Interviewer: What chemical problem does this site pose?

Designer: A binder must satisfy the backbone hydrogen bonds of an exposed strand, cover nonpolar surface on the neighboring helices, and accommodate acidic residues nearby. The target is a DEAD box helicase DbpA/CsdA RNA-binding domain-containing protein from a Planctomycetota bacterium. Every structure and binding outcome here is computed, not measured.

Interviewer: The target sequence is: MSVSDSPPPGFTRIAILLERPATPGELAKACNCDADALGLISIEHNQAIVDVLSDQSLEARKGLELFGATQFHSRSTTPVHWTWLRLAVGRNHGLTLSHLRKLMDRSGASKLGRIHVNNSHSLIGVREDEFTNICQHFSDQRVNGVALRPGPAQPGEAKDSPEYRPGRP

The starting 64-residue minibinder is: SLTVEELLEKGAEFRVRFEDGKIKVTLIFDGMEMENEVPYDKKKKKNLSEKLEKAIEEIIKFLQ

Folding the sequences together gives this model.
Amino acid sequence: MSVSDSPPPGFTRIAILLERPATPGELAKACNCDADALGLISIEHNQAIVDVLSDQSLEARKGLELFGATQFHSRSTTPVHWTWLRLAVGRNHGLTLSHLRKLMDRSGASKLGRIHVNNSHSLIGVREDEFTNICQHFSDQRVNGVALRPGPAQPGEAKDSPEYRPGRP
Amino acid sequence: SLTVEELLEKGAEFRVRFEDGKIKVTLIFDGMEMENEVPYDKKKKKNLSEKLEKAIEEIIKFLQ
Repeated sequence: MSVSDSPPPGFTRIAILLERPATPGELAKACNCDADALGLISIEHNQAIVDVLSDQSLEARKGLELFGATQFHSRSTTPVHWTWLRLAVGRNHGLTLSHLRKLMDRSGASKLGRIHVNNSHSLIGVREDEFTNICQHFSDQRVNGVALRPGPAQPGEAKDSPEYRPGRP
Repeated sequence: SLTVEELLEKGAEFRVRFEDGKIKVTLIFDGMEMENEVPYDKKKKKNLSEKLEKAIEEIIKFLQ
């Protein structure tokens, strides 16, 4: 066995029986997603495997069908864990919920949990396995001249769960 | 020079992993395993395919 039997937590493995030549770059492009949503890409002979975040797997599968027959091979059974991302900006710095959602759309987060925009800071529920990458994304960014300073929530800052709540956009 | 298609026909395997802020590209061919790493810039999302192709081309050059 030359590759892992299962994708990493939160990912779905798509298998492709290639009907035409493909490179890893072409497969990545066909998934129509950011690099943060990709896991393993493996090509051997006429078979390929692409791991993608499960929330994006249907769209990725559609794009990959350009290269041949696809099927969902496996998905991780590991539960998704949520944590609070803290940004050191809030309403006092001109941040609104709409602005924050736009910032997070560019962060590589696959899905957002609960969001609090407070006066001087914001808390965003993010997947625990994406937390470090999201922090790196924001580490050099500013809103209205104020550094975002991403990090974990301070003790006691949130009394509720960071997990996604059904029914909120 | 050899192409990805020609190498696949000869039994090569290509793997790509996204780890630790890097893209790791591995070529397994003829009993050898070669790896190239490139940093990925989350702020320049549109160039992923080109970065992968370049990293693969660099590995293929080591076969020659």

How do they meet?

Designer: In the binder's first strand, Phe14 and Val16 pair backbone to backbone with target Ile43 and Ile41. In its second helix, Ser49, Leu52 and Ile56 cover target Pro24 and Gly25. This is our first baseline, meaning the best design so far, from which each variant is made.

Interviewer: What do E5M and R15Q do to the interaction?

Designer: Nothing notable; it is predicted to hold. Binder Met5 rests on target Pro21 as the glutamate does. Binder Gln15 gives up the arginine's hydrogen bonds to target Ser2, suggesting those are dispensable. The baseline stays.

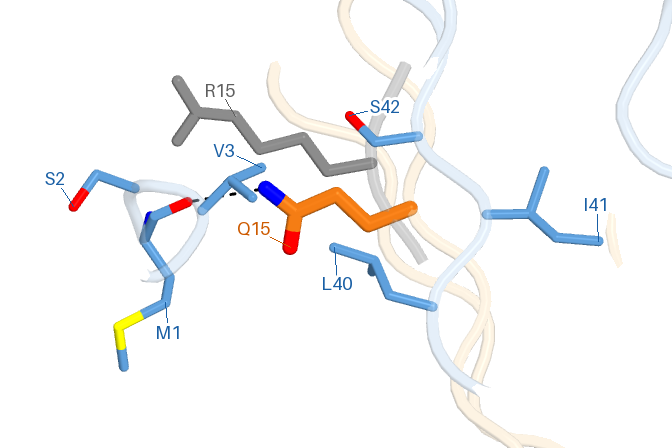
R15Q beside target Ser2, Val3 and Leu40, with the old side chain gray, the new one orange and target residues blue. In every panel, a dashed line is a polar contact in that particular model; the discussion ignores those that don't recur across predictions.

Interviewer: Is binding preserved with A12R and K43H?

Designer: No, predicted binding is greatly reduced. In the baseline, binder Ala12 grazes target Ile43, Glu44 and His45, while binder Lys43 has no lasting contact. The variant cannot be placed reliably. Arginine may crowd the loop leading into the pairing strand, but neither edit is isolated.

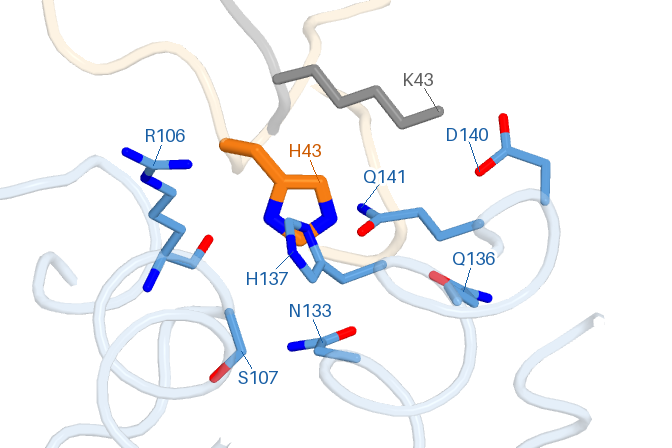
K43H, laid onto the baseline pose, with target Arg106, His137 and Asp140.

Interviewer: What is the expected outcome of E13Y with F14G?

Designer: Likely severely impaired, with no dependable bound arrangement. Binder Glu13 normally hydrogen-bonds to target Ser42, and binder Phe14 covers target Pro24. Glycine removes that ring and makes the backbone more flexible, which could undermine strand pairing.

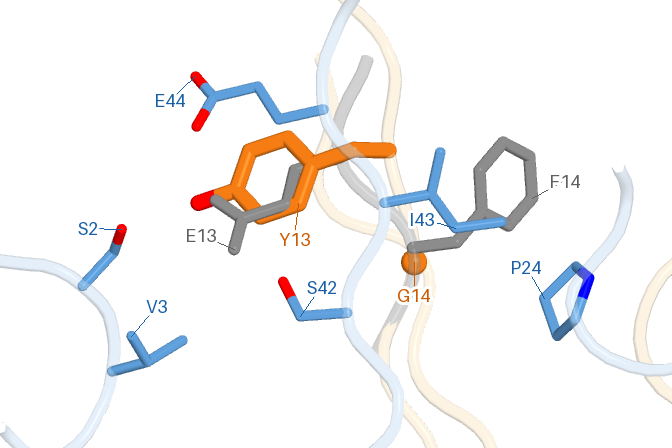
E13Y and F14G, laid onto the baseline pose, with target Pro24, Ser42, Ile43 and Glu44.

Interviewer: Would K45R and L52G leave binding unaffected?

Designer: No, predicted binding drops sharply, and the docking becomes uncertain. Binder Lys45 only brushes target Asp34, but binder Leu52 lies against target Gly25. Glycine plausibly leaves a hollow there and weakens the binder's helix.

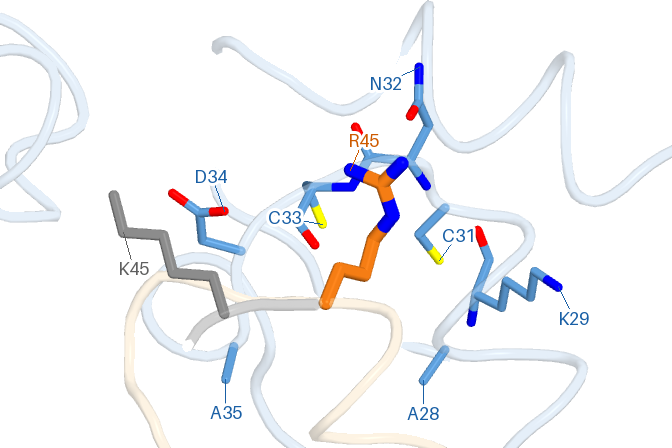
K45R, laid onto the baseline pose, with target Asn32, Asp34 and Ala35.

Interviewer: True or false: R17P with E53L would boost affinity.

Designer: False; predicted affinity goes down. Binder Pro17 still touches target Leu40, while binder Leu53 loses the glutamate's faint contact with target Thr23 and Glu26. The binder shifts, and its Phe18 gains a backbone hydrogen bond to target Gly39. Proline's poor fit in strands may outweigh that.

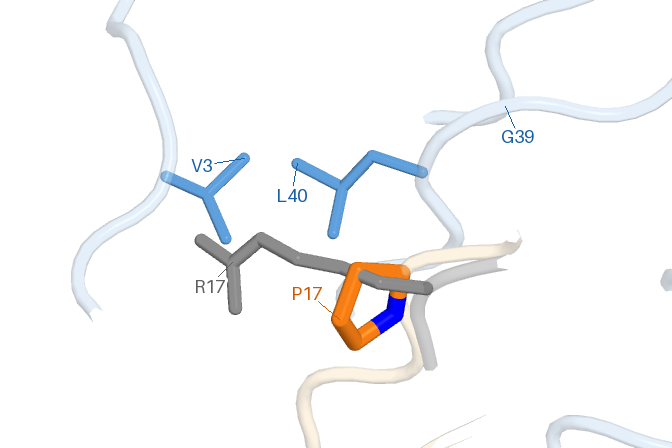
R17P with target Val3, Gly39 and Leu40.

Interviewer: Quick check on R17Y with F18W: gain, loss, or wash?

Designer: A predicted wash. Binder Tyr17 meets target Met1 instead of Leu40. Binder Trp18 trades packing against target Ala35, Leu38, Gly39 and Ile41 for a hydrogen bond to the Leu38 backbone. In the shifted pose, gains and losses seem to cancel, and the starting design remains the baseline.

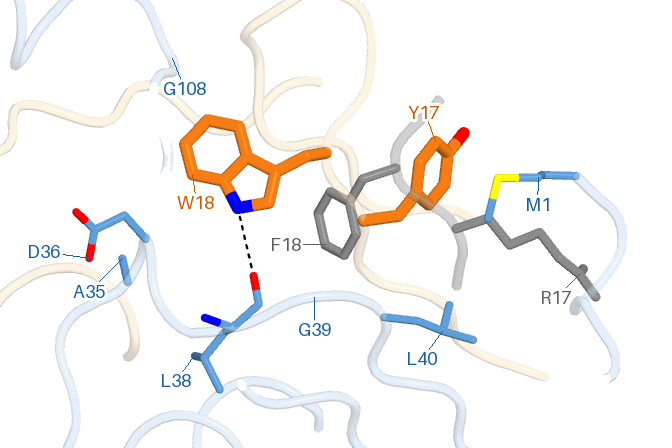
F18W and R17Y with target Met1, Ala35, Leu38 and Leu40.

Interviewer: What do A12K and S49N do to the interaction?

Designer: They greatly loosen the modelled interaction, leaving no trustworthy pose. Binder Ser49 sits against target Gly25 and hydrogen-bonds to its backbone. Asparagine may be too large for that approach, though a long cation at binder position 12 is again a suspect.

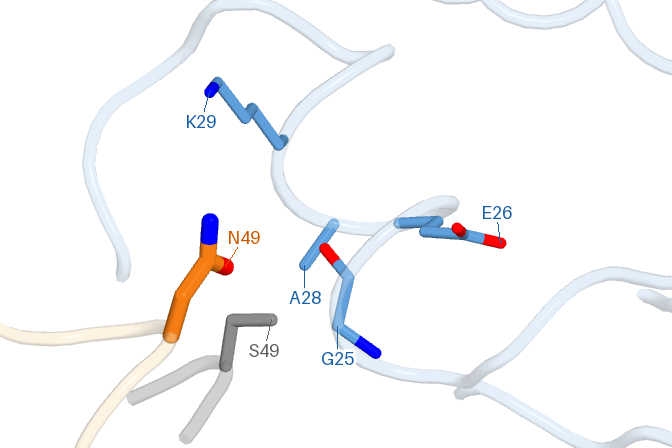
S49N with target Gly25, Glu26, Ala28 and Lys29.

Interviewer: Is binding preserved with F18I and E53D?

Designer: Preserved and greatly improved, by prediction, so this becomes the baseline. Where binder Glu53 hardly engages, Asp53 hydrogen-bonds to target Thr23 and the Gly25 backbone. A short carboxylate plausibly suits the start of this target helix, where backbone amides lack partners. Binder Ile18 keeps only the contact with target Ala35.

The pose shifts too: binder Leu8, Glu9 and Phe14 gain packing against target Glu44, His45 and Ile43, respectively, while binder Val4 and Lys42 leave target Thr23 and Asp36. Neither edit can take the credit alone.

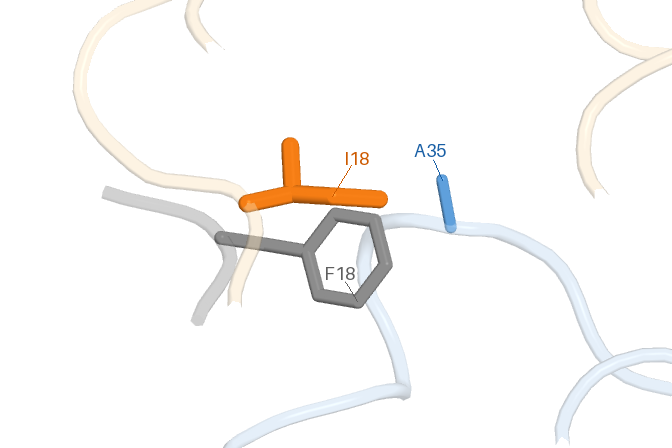
F18I with target Ala35, the old binder laid onto the new pose.

Interviewer: What is expected from E5Y and D20P against this baseline?

Designer: Likely much weaker binding. Binder Tyr5 extends from target Pro21 to Ala22 and Thr23 and hydrogen-bonds to Glu26, while binder position 20 stays out of contact. But the binder moves, losing its Glu9 and Phe14 packing against target His45 and Ile43. Extra local contact apparently doesn't ensure a better overall fit.

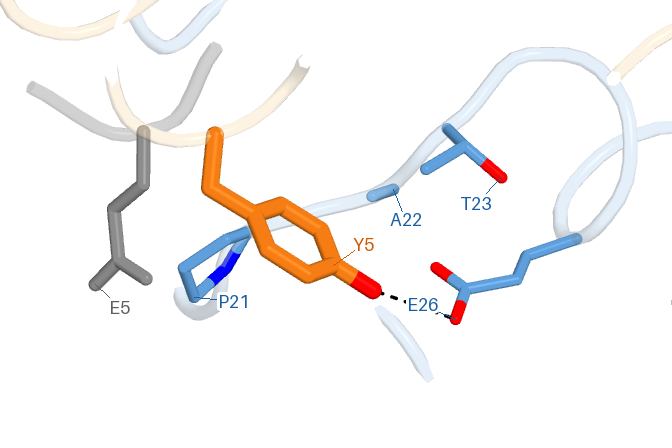
E5Y with target Pro21, Ala22, Thr23 and Glu26.

Interviewer: Is it true that R15E and K24D would leave binding unaffected?

Designer: No, computed binding falls steeply, and no clear pose emerges. Binder Arg15 lies on target Leu40 in this baseline, and binder Lys24 has no regular target partner. Two charge reversals may disturb the binder's sheet or repel the site's acidic residues.

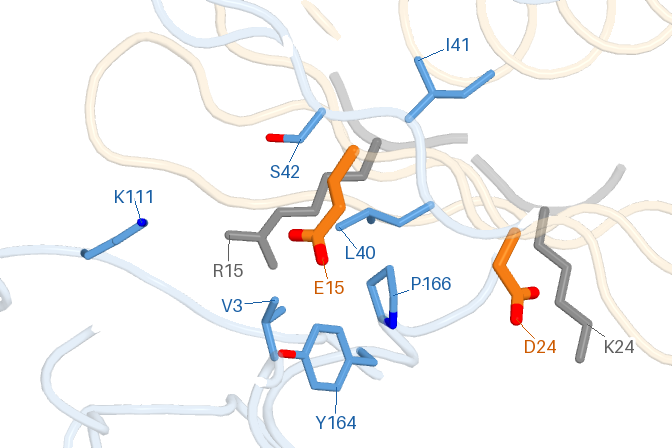
R15E and K24D with target Val3, Leu40 and Ser42.

Interviewer: True or false: A12K with M32V would raise affinity.

Designer: False; expected affinity goes far down, with no reliable placement. Binder Met32 has no steady contact and Ala12 only skims the target, so lost contacts don't explain it. A long cation at position 12 keeps accompanying this result, although always alongside another edit.

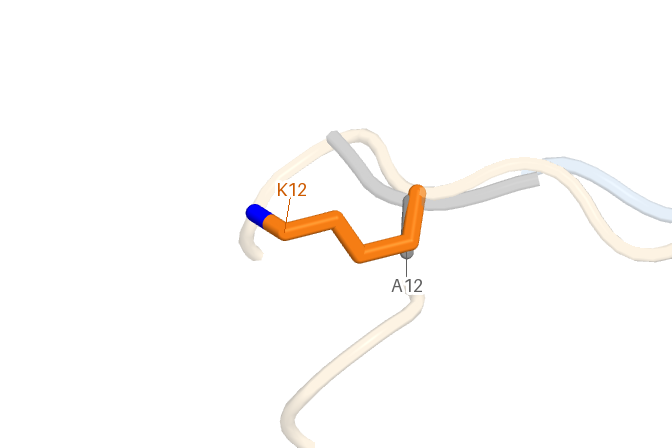
A12K, laid onto the baseline pose, with no target residue close enough to draw.

Interviewer: R15E with M32Q: gain, loss, or wash?

Designer: A large predicted loss. Binder Glu15 keeps target Leu40 and adds Pro166, while binder Gln32 stays unengaged. Despite some new contacts elsewhere, binder Leu8, Glu9 and Phe14 lose their packing against target Glu44, His45 and Ile43, which may be the real cost.

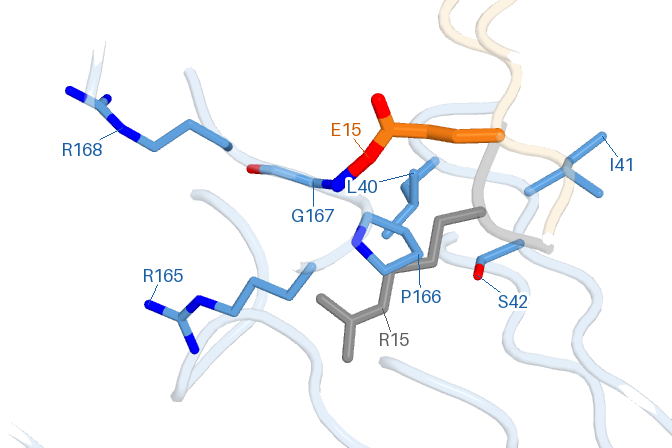
R15E with target Leu40, Arg165 and Pro166.

Interviewer: What do R15K and L52A do to the interaction?

Designer: They are predicted to loosen it greatly. Binder Lys15 retains the charge and the contact with target Leu40, but binder Ala52 scarcely reaches target Gly25, and the pose shifts. As with L52G, I suspect missing bulk: the target's glycine has no side chain, so the binder must fill the space.

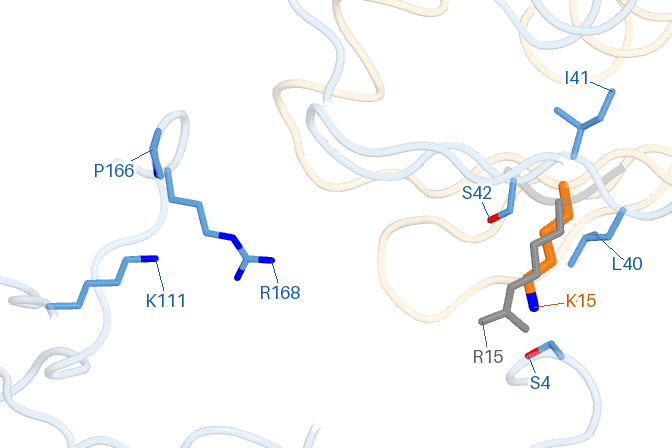
R15K with target Leu40, Ile41 and Ser42.

Interviewer: Is binding preserved with G31L and E35V?

Designer: No, modelled binding is much reduced. Neither binder position holds a target contact before or after, yet the binder moves and its Glu9 and Phe14 lose packing. The cause seems indirect, perhaps a loop that needs glycine's flexibility.

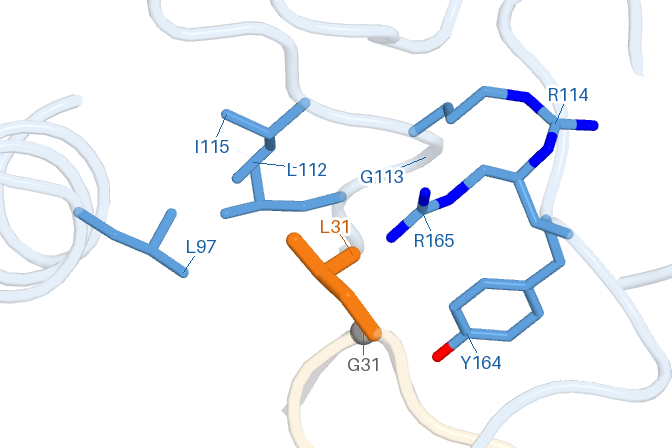
G31L with target Arg114, Tyr164 and Arg165, the old binder laid onto the new pose.

Interviewer: Give the expected outcome of E13I with R15Y.

Designer: Likely heavily impaired. Binder Ile13 removes a negative charge beside target Glu44 but forfeits the hydrogen bond to Ser42. Binder Tyr15 meets target Val3 and Ser42 instead of Leu40, and binder Glu9 and Phe14 again lose packing. Any relief of repulsion appears insufficient.

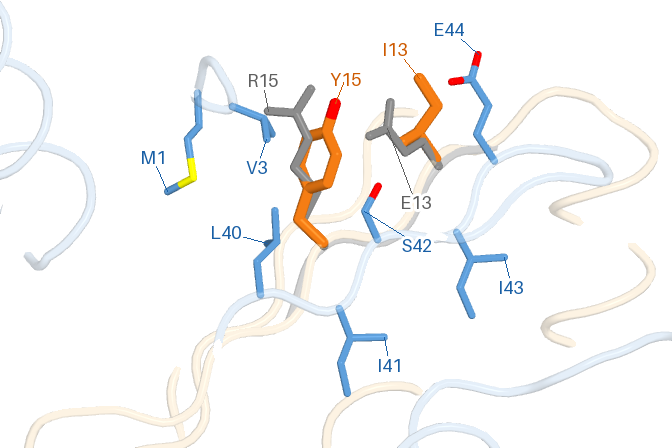
R15Y and E13I with target Val3, Ser42 and Glu44, the old binder laid onto the new pose.

Interviewer: Would F29L and L63F leave binding unaffected?

Designer: Yes, essentially unaffected in the prediction. Both binder positions stay hydrophobic and neither engages the target, which probably explains the tolerance. These edits aren't kept.

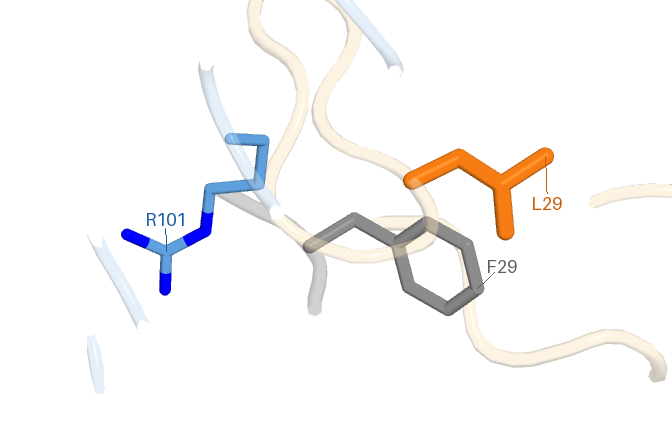
F29L with target Arg101.

Interviewer: True or false: L7V with E35Q would boost affinity.

Designer: True, predicted affinity goes up, and both edits are kept. Binder position 7 remains off the interface, and binder Gln35 just brushes target Met1. Elsewhere, binder Lys45 gains a salt bridge to target Asp34. That may account for the gain, though the contacts don't show how either edit brings it about.

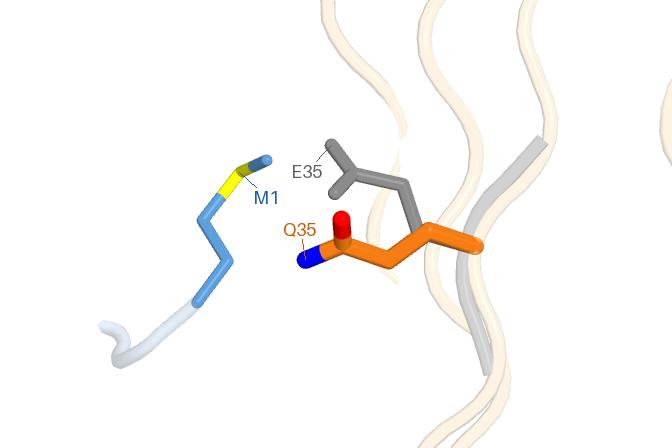
E35Q with target Met1, the old binder laid onto the new pose.

Interviewer: Which design is best overall?

Designer: That last variant, carrying L7V, F18I, E35Q and E53D. It is predicted to bind far better than the start, with a confidently modelled interface. Its sequence is: SLTVEEVLEKGAEFRVRIEDGKIKVTLIFDGMEMQNEVPYDKKKKKNLSEKLDKAIEEIIKFLQ

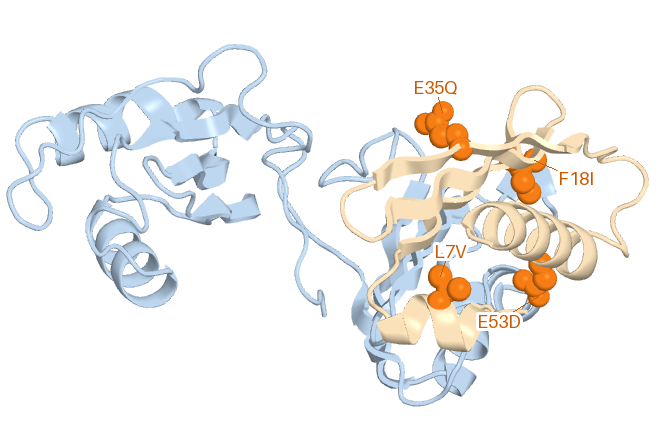
The final complex, target pale blue and binder pale orange, with side chains that differ from the start as orange spheres.

Interviewer: So what does this target want from a binder?

Designer: The predictions favor a paired strand, with binder Phe14 and Val16 bonded to the backbone of target Ile43 and Ile41, and binder Glu13 hydrogen-bonded to target Ser42. They favor keeping binder Leu8, Glu9 and Phe14 snug against target Ile43 through His45. Around target Thr23, Pro24 and Gly25, they favor the binder's small polar Ser49, bulky nonpolar Leu52 and Ile56, and short acidic Asp53. A cation at binder position 45 can pair with target Asp34, and binder position 18 need not be aromatic.

Because the edits come in pairs, the warnings are inferences. In the binder, the predictions lean against long cations at 12, an acid at 15, glycine or proline in the pairing strand, a larger side chain at 49, and a small one at 52.